The target is immunity protein 50 of a polymorphic toxin system, from the Rhizobium/Agrobacterium group. Its binding site combines an exposed strand edge, aromatic side chains and polar loops.

Target sequence: MKAVAEKLVWTDADFADMGWHDAQLYSISFPDDNHQIRLDIDYIFNWHWQNNHCLGWDVAPCDIIFQSVSDLRIDIDMRNNFPLCINDIRRSNKRATGTFTSWDYAVELDLGVIKFVATGYTQTLRQQPIFSNSQSLTHR

The starting design is a 94-residue minibinder: MLLPLEFLIKLEGRPEEILRAEVDVDLSRDQDAAEVFSERGDPIMISRRLRPERDESGRVVAVLASIKVFPFDPARVWPSGNLAMRYERLPLNN

Co-folded model of the target and the binder:
Amino acid sequence: MKAVAEKLVWTDADFADMGWHDAQLYSISFPDDNHQIRLDIDYIFNWHWQNNHCLGWDVAPCDIIFQSVSDLRIDIDMRNNFPLCINDIRRSNKRATGTFTSWDYAVELDLGVIKFVATGYTQTLRQQPIFSNSQSLTHR
Amino acid sequence: MLLPLEFLIKLEGRPEEILRAEVDVDLSRDQDAAEVFSERGDPIMISRRLRPERDESGRVVAVLASIKVFPFDPARVWPSGNLAMRYERLPLNN
């Protein structure tokens, strides 16, 4: 069963409406000459609730690309080879410097954290969400 | 199998308390999320992921469990952050 997302792209202007809890993280790129980092995730668009249990999820693969990244620190401990899932993406310490606005971002994971300063992000849907009885997509 | 667990949690505006819950660690459902209530009646979500640990022959020898406890608000996309987390390795008698 496929669900239809209302749009294909979200930005940091949408931050208050986005929730990354339990999104599986597959990869992070290191910054290149464009000062961007990319996170490859399975984003959960809907939790299908029945009584006091969640019976399934609408999930799609998404790219999050953070812009103008500095002060990147990655602290990850993958003991027992558990897949990494996002607990939350938080931001704090809003700053205006000239024409830019930046935040301290923290991508909090089950077994680690990724921290950096960025001016924003775009999250792009790679395919329409599908219903799954798992929070992560198979065949990744 | 139900795994009895206790979590020390701190809800905003509340004293610390102990949340007691039983978490189903049956591999037939590798992901599950369920609502429970604190002693004060606050709604709390417990989600968990299970992964089999296999030996060289492919036989399951343990269940690896990641358990997250976070505030529950059914009117919203899931809240950010966790109140508590637990990682367990549960050996099997095979």

At the outset, binder strand 3 pairs with the backbone of target Asn52 and Cys54. Strands 4 and 5 cover target Trp49, Asp22 and Phe82, while strand 6 and the following loop reach target Trp47, His21 and Asp88.

All structures and binding outcomes here are computed, not measured. Each round compares a binder substitution with the parent sequence, meaning the best design so far.

## Round 1: Arg49His

Arg49His ties with the parent sequence by the score, so arginine stays. Arginine hydrogen-bonds to target Gln24, Gln135 and the Asp22 backbone. Histidine keeps the Gln135 bond and rests against target Asp22 and Cys85, while binder Arg51 loses its contacts with target Asn80 and Asn81. The new packing may offset the missing bonds.

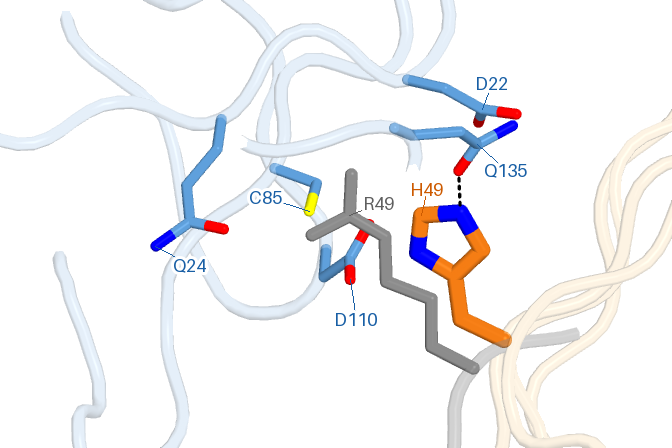
Arg49His near target Asp22, Gln24, Cys85 and Gln135, with the old side chain gray, the new one orange and target residues blue. Each close-up shows one of several predicted models, with close polar atoms joined by dashes; only those that persist from model to model count as bonds in the text.

## Round 2: Ser47His

Ser47His is inferior by the score and is set aside. Serine on strand 4 hydrogen-bonds to target Asp22, whereas the histidine cannot be placed reliably. A ring may be too bulky for this spot.

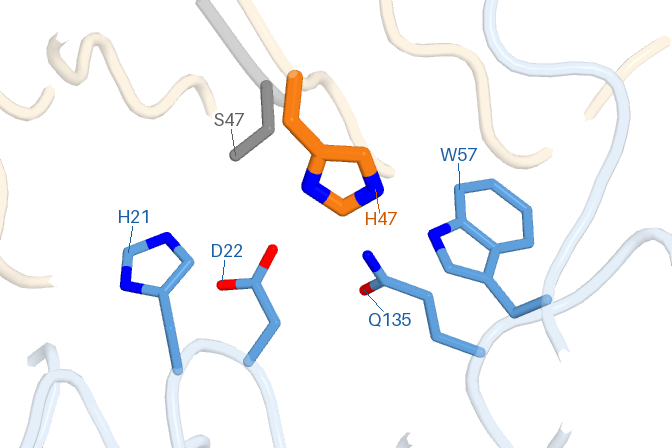
Ser47His with target His21, Asp22, Trp57 and Gln135.

## Round 3: Gly81Gln

By the score, Gly81Gln is far inferior. The loop glycine bonds through its backbone to target Asp88, and the variant's geometry is uncertain. The loop plausibly depends on glycine's small size or unusual backbone freedom.

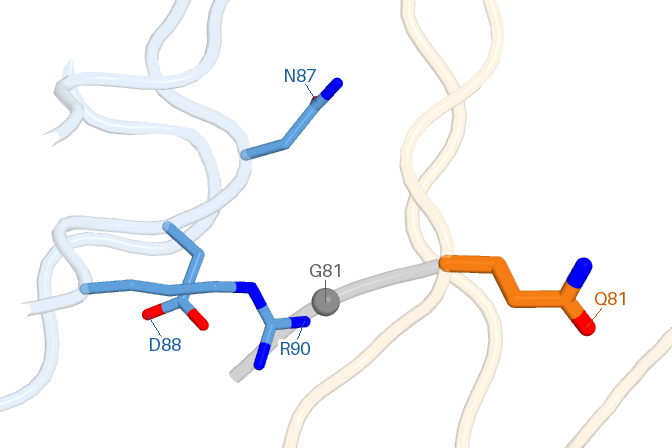
Gly81Gln laid onto the parent's pose, with target Asn87, Asp88 and Arg90.

## Round 4: Arg29Lys

Arg29Lys leaves the score essentially unchanged and is not adopted. Arginine reaches from a loop to hydrogen-bond with the backbone of target Cys54, which lysine only grazes. That bond appears to contribute little, at least when a long, positive side chain remains.

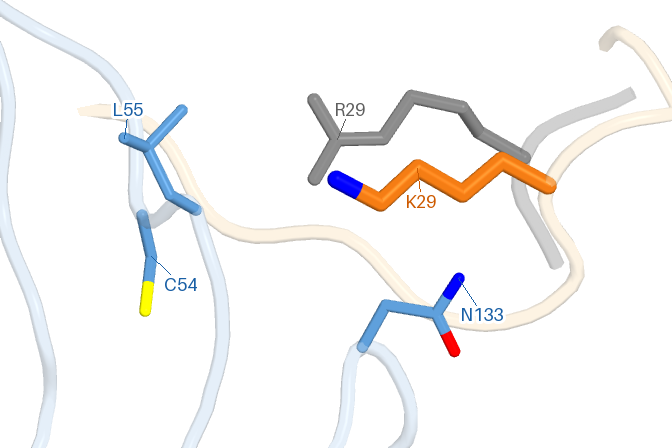
Arg29Lys beside target Cys54, Leu55 and Asn133.

## Round 5: Arg29Tyr

Arg29Tyr comes out inferior by the score. No dependable arrangement emerges to compare with arginine's bond to target Cys54. Since lysine is tolerated without that bond, the cost may come from losing charge or flexibility.

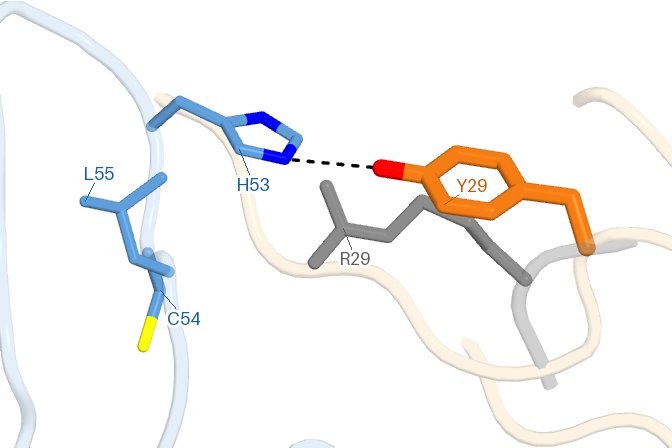
Arg29Tyr beside target His53, Cys54 and Leu55.

## Round 6: Trp78Arg

Trp78Arg is far superior by the score and enters the parent sequence. Tryptophan on strand 6 lies against target Trp47. Arginine instead forms a salt bridge with target Glu6, packs against Trp10, Tyr43 and Phe45, and hydrogen-bonds to the Phe45 backbone. Its long stem and flat, charged tip probably suit this mix of aromatic and acidic groups, outweighing hydrogen bonds lost by binder Ser80 and Asn82.

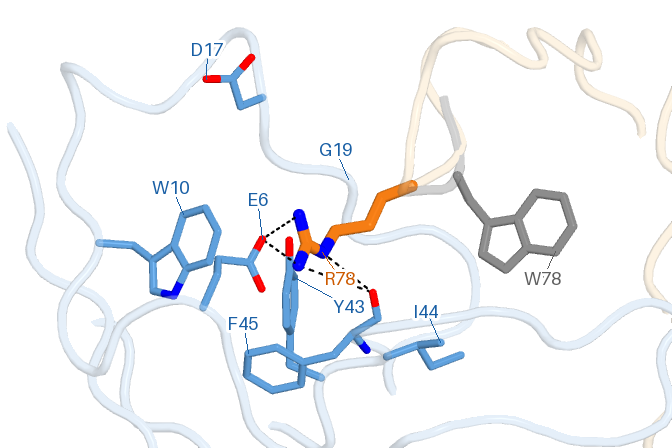
Trp78Arg, with the earlier binder laid onto the variant's pose, among target Glu6, Trp10, Tyr43 and Phe45.

## Round 7: Ala34His

The score rates Ala34His inferior, and alanine stays. Alanine on strand 3 only brushes target Trp49, Asn52 and His53, while histidine packs against His53. Contacts shift elsewhere, including loss of binder Lys68's bond to the target Ile86 backbone, so the larger residue may disturb the wider fit.

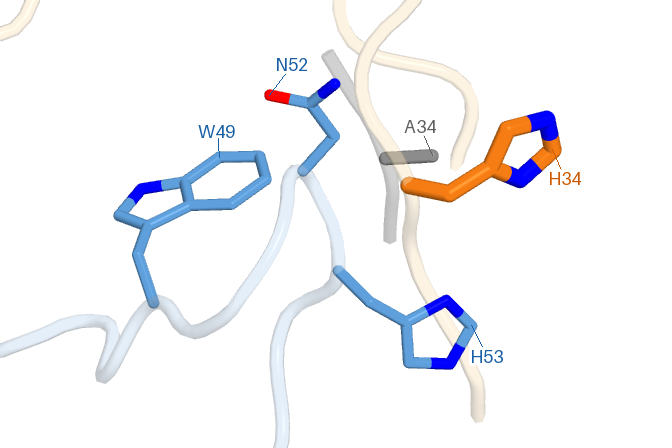
Ala34His with target Trp49, Asn52 and His53.

## Round 8: Arg78Val

Arg78Val proves far inferior by the score. Valine contacts target Gly19 but gives up the Glu6 salt bridge, the aromatic packing and the Phe45 backbone bond. Together with tryptophan's result, this suggests that hydrophobicity cannot replace arginine's reach and charge.

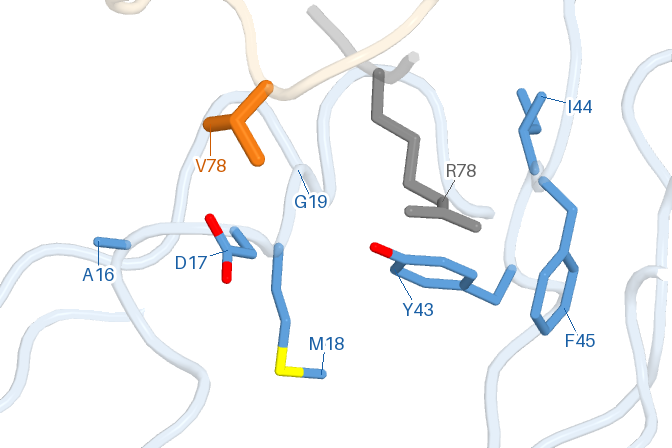
Arg78Val with target Gly19, Tyr43 and Phe45.

## Round 9: Leu64Ile

Leu64Ile is far inferior to the parent sequence by the score. Leucine on strand 5 meets target Asn80 and Phe82, while isoleucine keeps only Phe82. Binder Lys68 and Arg76 also lose bonds to the target backbone. The two side chains are equal in size, so branching closer to the backbone is the likely problem.

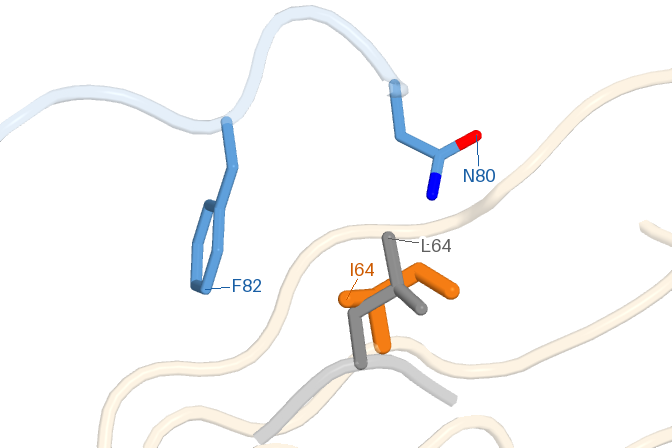
Leu64Ile next to target Asn80 and Phe82.

## Round 10: Arg48Val

With Arg48Val, the design is far inferior by the score. This strand 4 arginine has no consistent contact with the target, and the valine's placement is unresolved. The contacts do not explain the result.

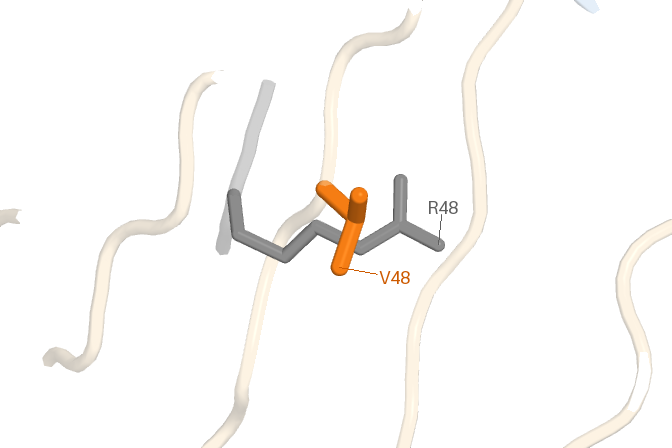
Arg48Val, with no target residue near enough to draw.

## Round 11: Lys68Gln

Lys68Gln ranks as inferior by the score. Lysine on strand 5 forms a salt bridge with target Asp22, bonds to the Ile86 backbone and leans on Asn87. Glutamine only skims these residues, probably because a shorter, neutral side chain is a poor partner for this acidic patch.

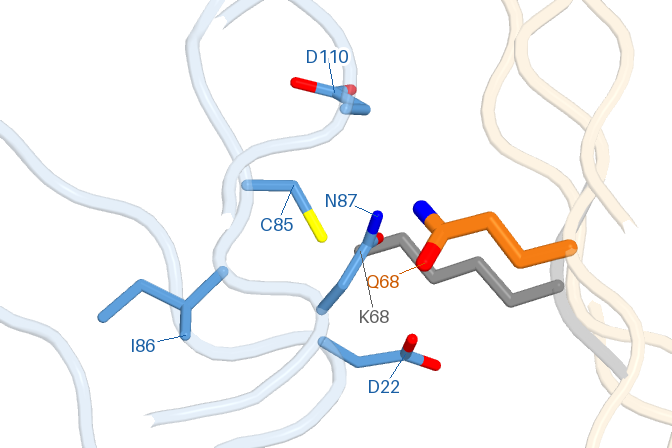
Lys68Gln among target Asp22, Ile86, Asn87 and Asp110.

## Round 12: Ser47Lys

Ser47Lys is inferior by the score, so serine remains. Lysine trades the hydrogen bond to target Asp22 for packing against Trp57 and Gln135 and a bond to Gln135. Nearby, binder Arg49 shifts its packing from target Cys85 to Phe82 and Pro83. As with histidine, a larger residue seems to fit less well than a small hydroxyl.

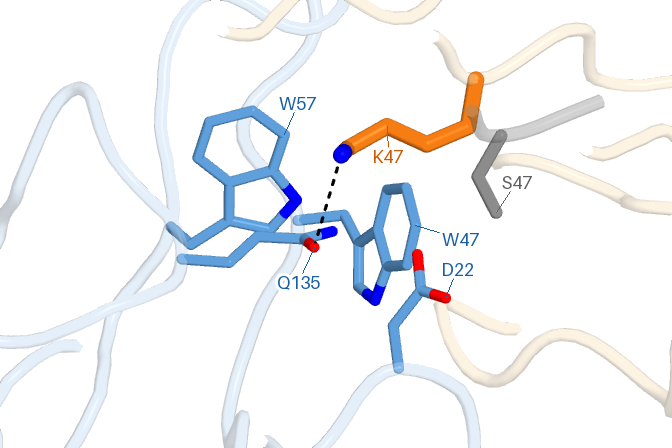
Ser47Lys with target Asp22, Trp47, Trp57 and Gln135.

## Round 13: Glu35Ile

By the score, Glu35Ile is superior, and it is carried forward. Both residues pair with the backbone of target Asn52, but isoleucine adds packing against target Trp49, as does binder Ala33. A hydrophobic, beta-branched residue favors strand geometry and can cover an indole ring, which may explain the gain despite some contacts lost elsewhere.

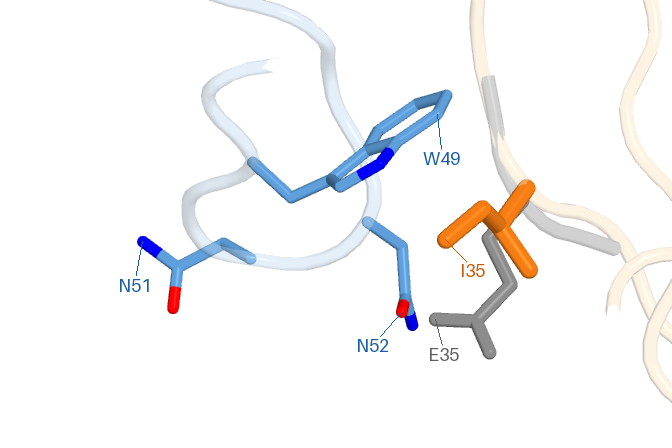
Glu35Ile beside target Trp49, Asn51 and Asn52.

## Round 14: Ser66Phe

Ser66Phe gives a design that is inferior by the score. Serine on strand 5 touches target Phe82 and hydrogen-bonds to Asp110. Phenylalanine spreads over target Phe82, Asp110 and Leu111 but cannot make that bond. Covering a carboxylate with a nonpolar ring may be costly, even though binder Lys68 gains a salt bridge to it.

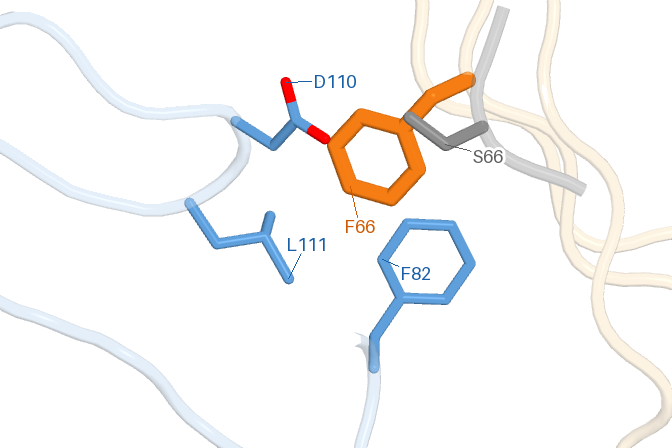
Ser66Phe with target Phe82, Asp110 and Leu111.

## Round 15: Gly81Glu

Gly81Glu is inferior by the score and is dropped. Glycine's backbone bonds to target His21 and Asp88 give way to a glancing contact with His21. Repulsion from Asp88 could contribute, but neutral glutamine also fares poorly, which points to a preference for glycine itself.

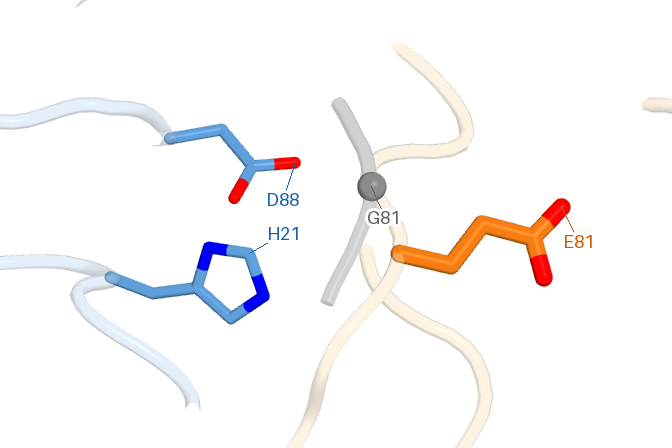
Gly81Glu near target His21 and Asp88.

## Round 16: Ile35Leu

The score marks Ile35Leu as inferior. Leucine makes the same contacts with target Trp49 and Asn52, so the visible differences lie elsewhere: binder Ala33 leaves Trp49, and binder Arg76 and Arg78 lose bonds to the target backbone. Isoleucine's branching may hold the strand in a better position.

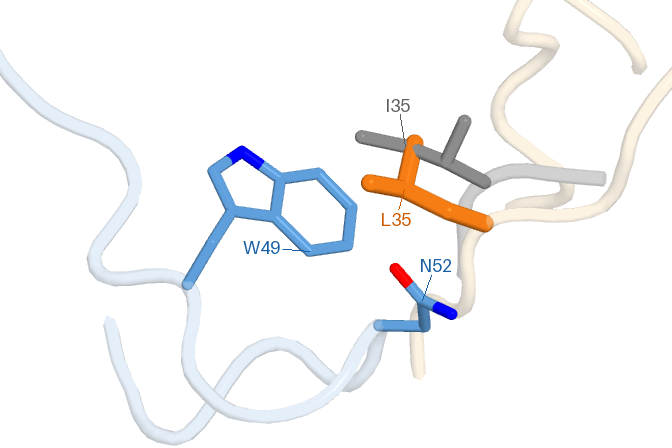
Ile35Leu beside target Trp49 and Asn52.

## Round 17: Val77Ala

Val77Ala is superior by the score and joins the parent sequence. Valine on strand 6 makes only faint contact with target Phe45, Asn46 and Trp47, whereas alanine's backbone hydrogen-bonds to target Trp49. The smaller side chain may let the main chain approach, apparently compensating for losses that include binder Ser66's bond to target Asp110.

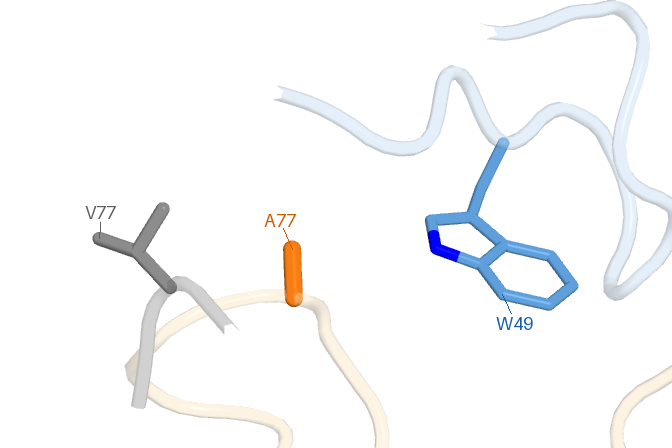
Val77Ala near target Trp49, with the earlier binder laid onto the variant's pose.

## Round 18: Pro79Met

Pro79Met turns out far inferior by the score. Either residue sits against target His21 and Trp47, but with methionine the bond from binder Ala77 to target Trp49 disappears. Proline's rigid ring probably shapes the backbone for that interaction.

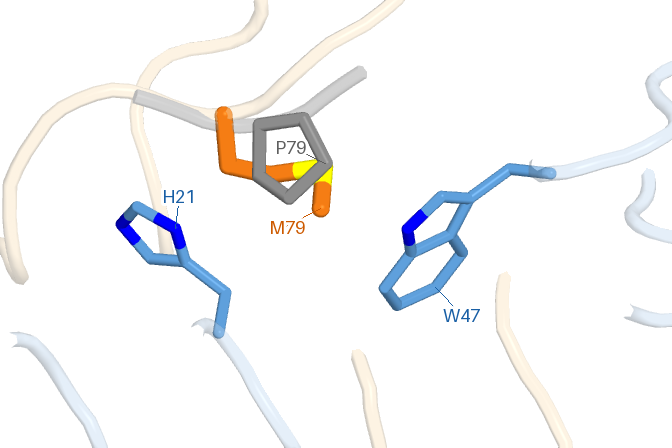
Pro79Met with target His21 and Trp47.

## Round 19: Gln31Tyr

Gln31Tyr is level with the parent sequence by the score, and glutamine stays. On strand 3, glutamine hydrogen-bonds to target Ser134, Ser136 and the Gln135 backbone. Tyrosine retains the Ser136 bond and the local packing while adding contact with target Trp57, apparently an even exchange.

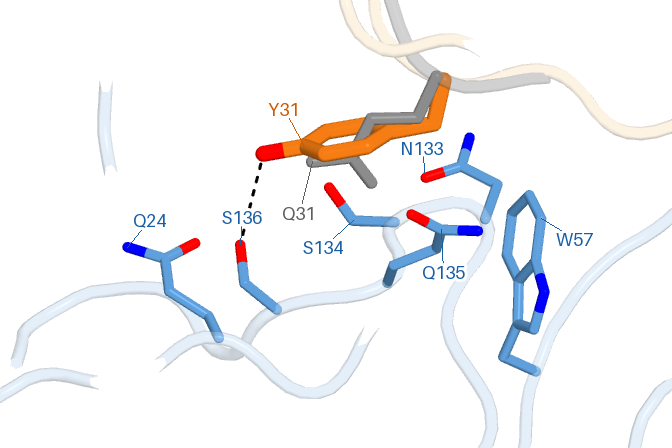
Gln31Tyr among target Trp57, Ser134, Gln135 and Ser136.

## The resulting design

The best design overall is Glu35Ile+Val77Ala+Trp78Arg. It is far superior to the start by the score, and its interface is predicted with confidence.

Final sequence: MLLPLEFLIKLEGRPEEILRAEVDVDLSRDQDAAIVFSERGDPIMISRRLRPERDESGRVVAVLASIKVFPFDPARARPSGNLAMRYERLPLNN

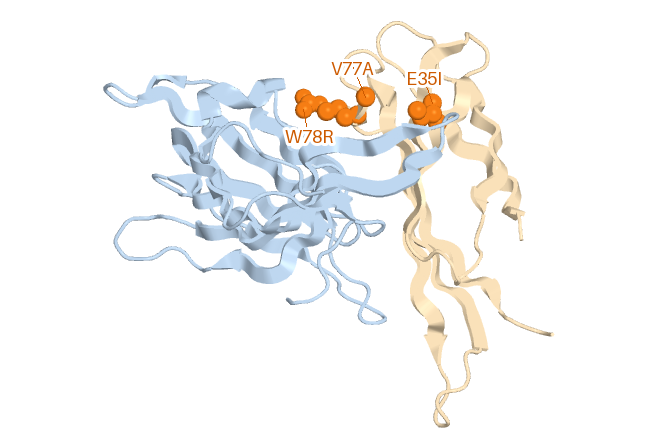
The whole final complex, with the target pale blue, the binder pale orange and side chains that differ from the start as orange spheres.

## What the target wants

The predictions favor a binder that pairs a strand with target Asn52 and Cys54 and gathers around target Trp49. On the binder, that means isoleucine at 35, small alanines at 34 and 77, and proline at 79. Binder Leu64 supplies the preferred shape against target Asn80 and Phe82.

Around target Asp22, the favored binder residues are a small hydrogen-bonding serine at 47 and a positive lysine at 68. Arginine at 78 brings the largest predicted gain, although its contacts from round 6 are not evident in the final model, so the mechanism remains tentative. Binder positions 29, 31 and 49 allow some latitude, accepting lysine, tyrosine and histidine respectively.

The predictions argue against bulk at binder positions 34, 47 and 66, tyrosine at 29, replacing Gly81, and valine at 48 or 78. They also disfavor exchanging leucine and isoleucine at 35 or 64, where side-chain shape appears to matter even when size and hydrophobicity stay the same.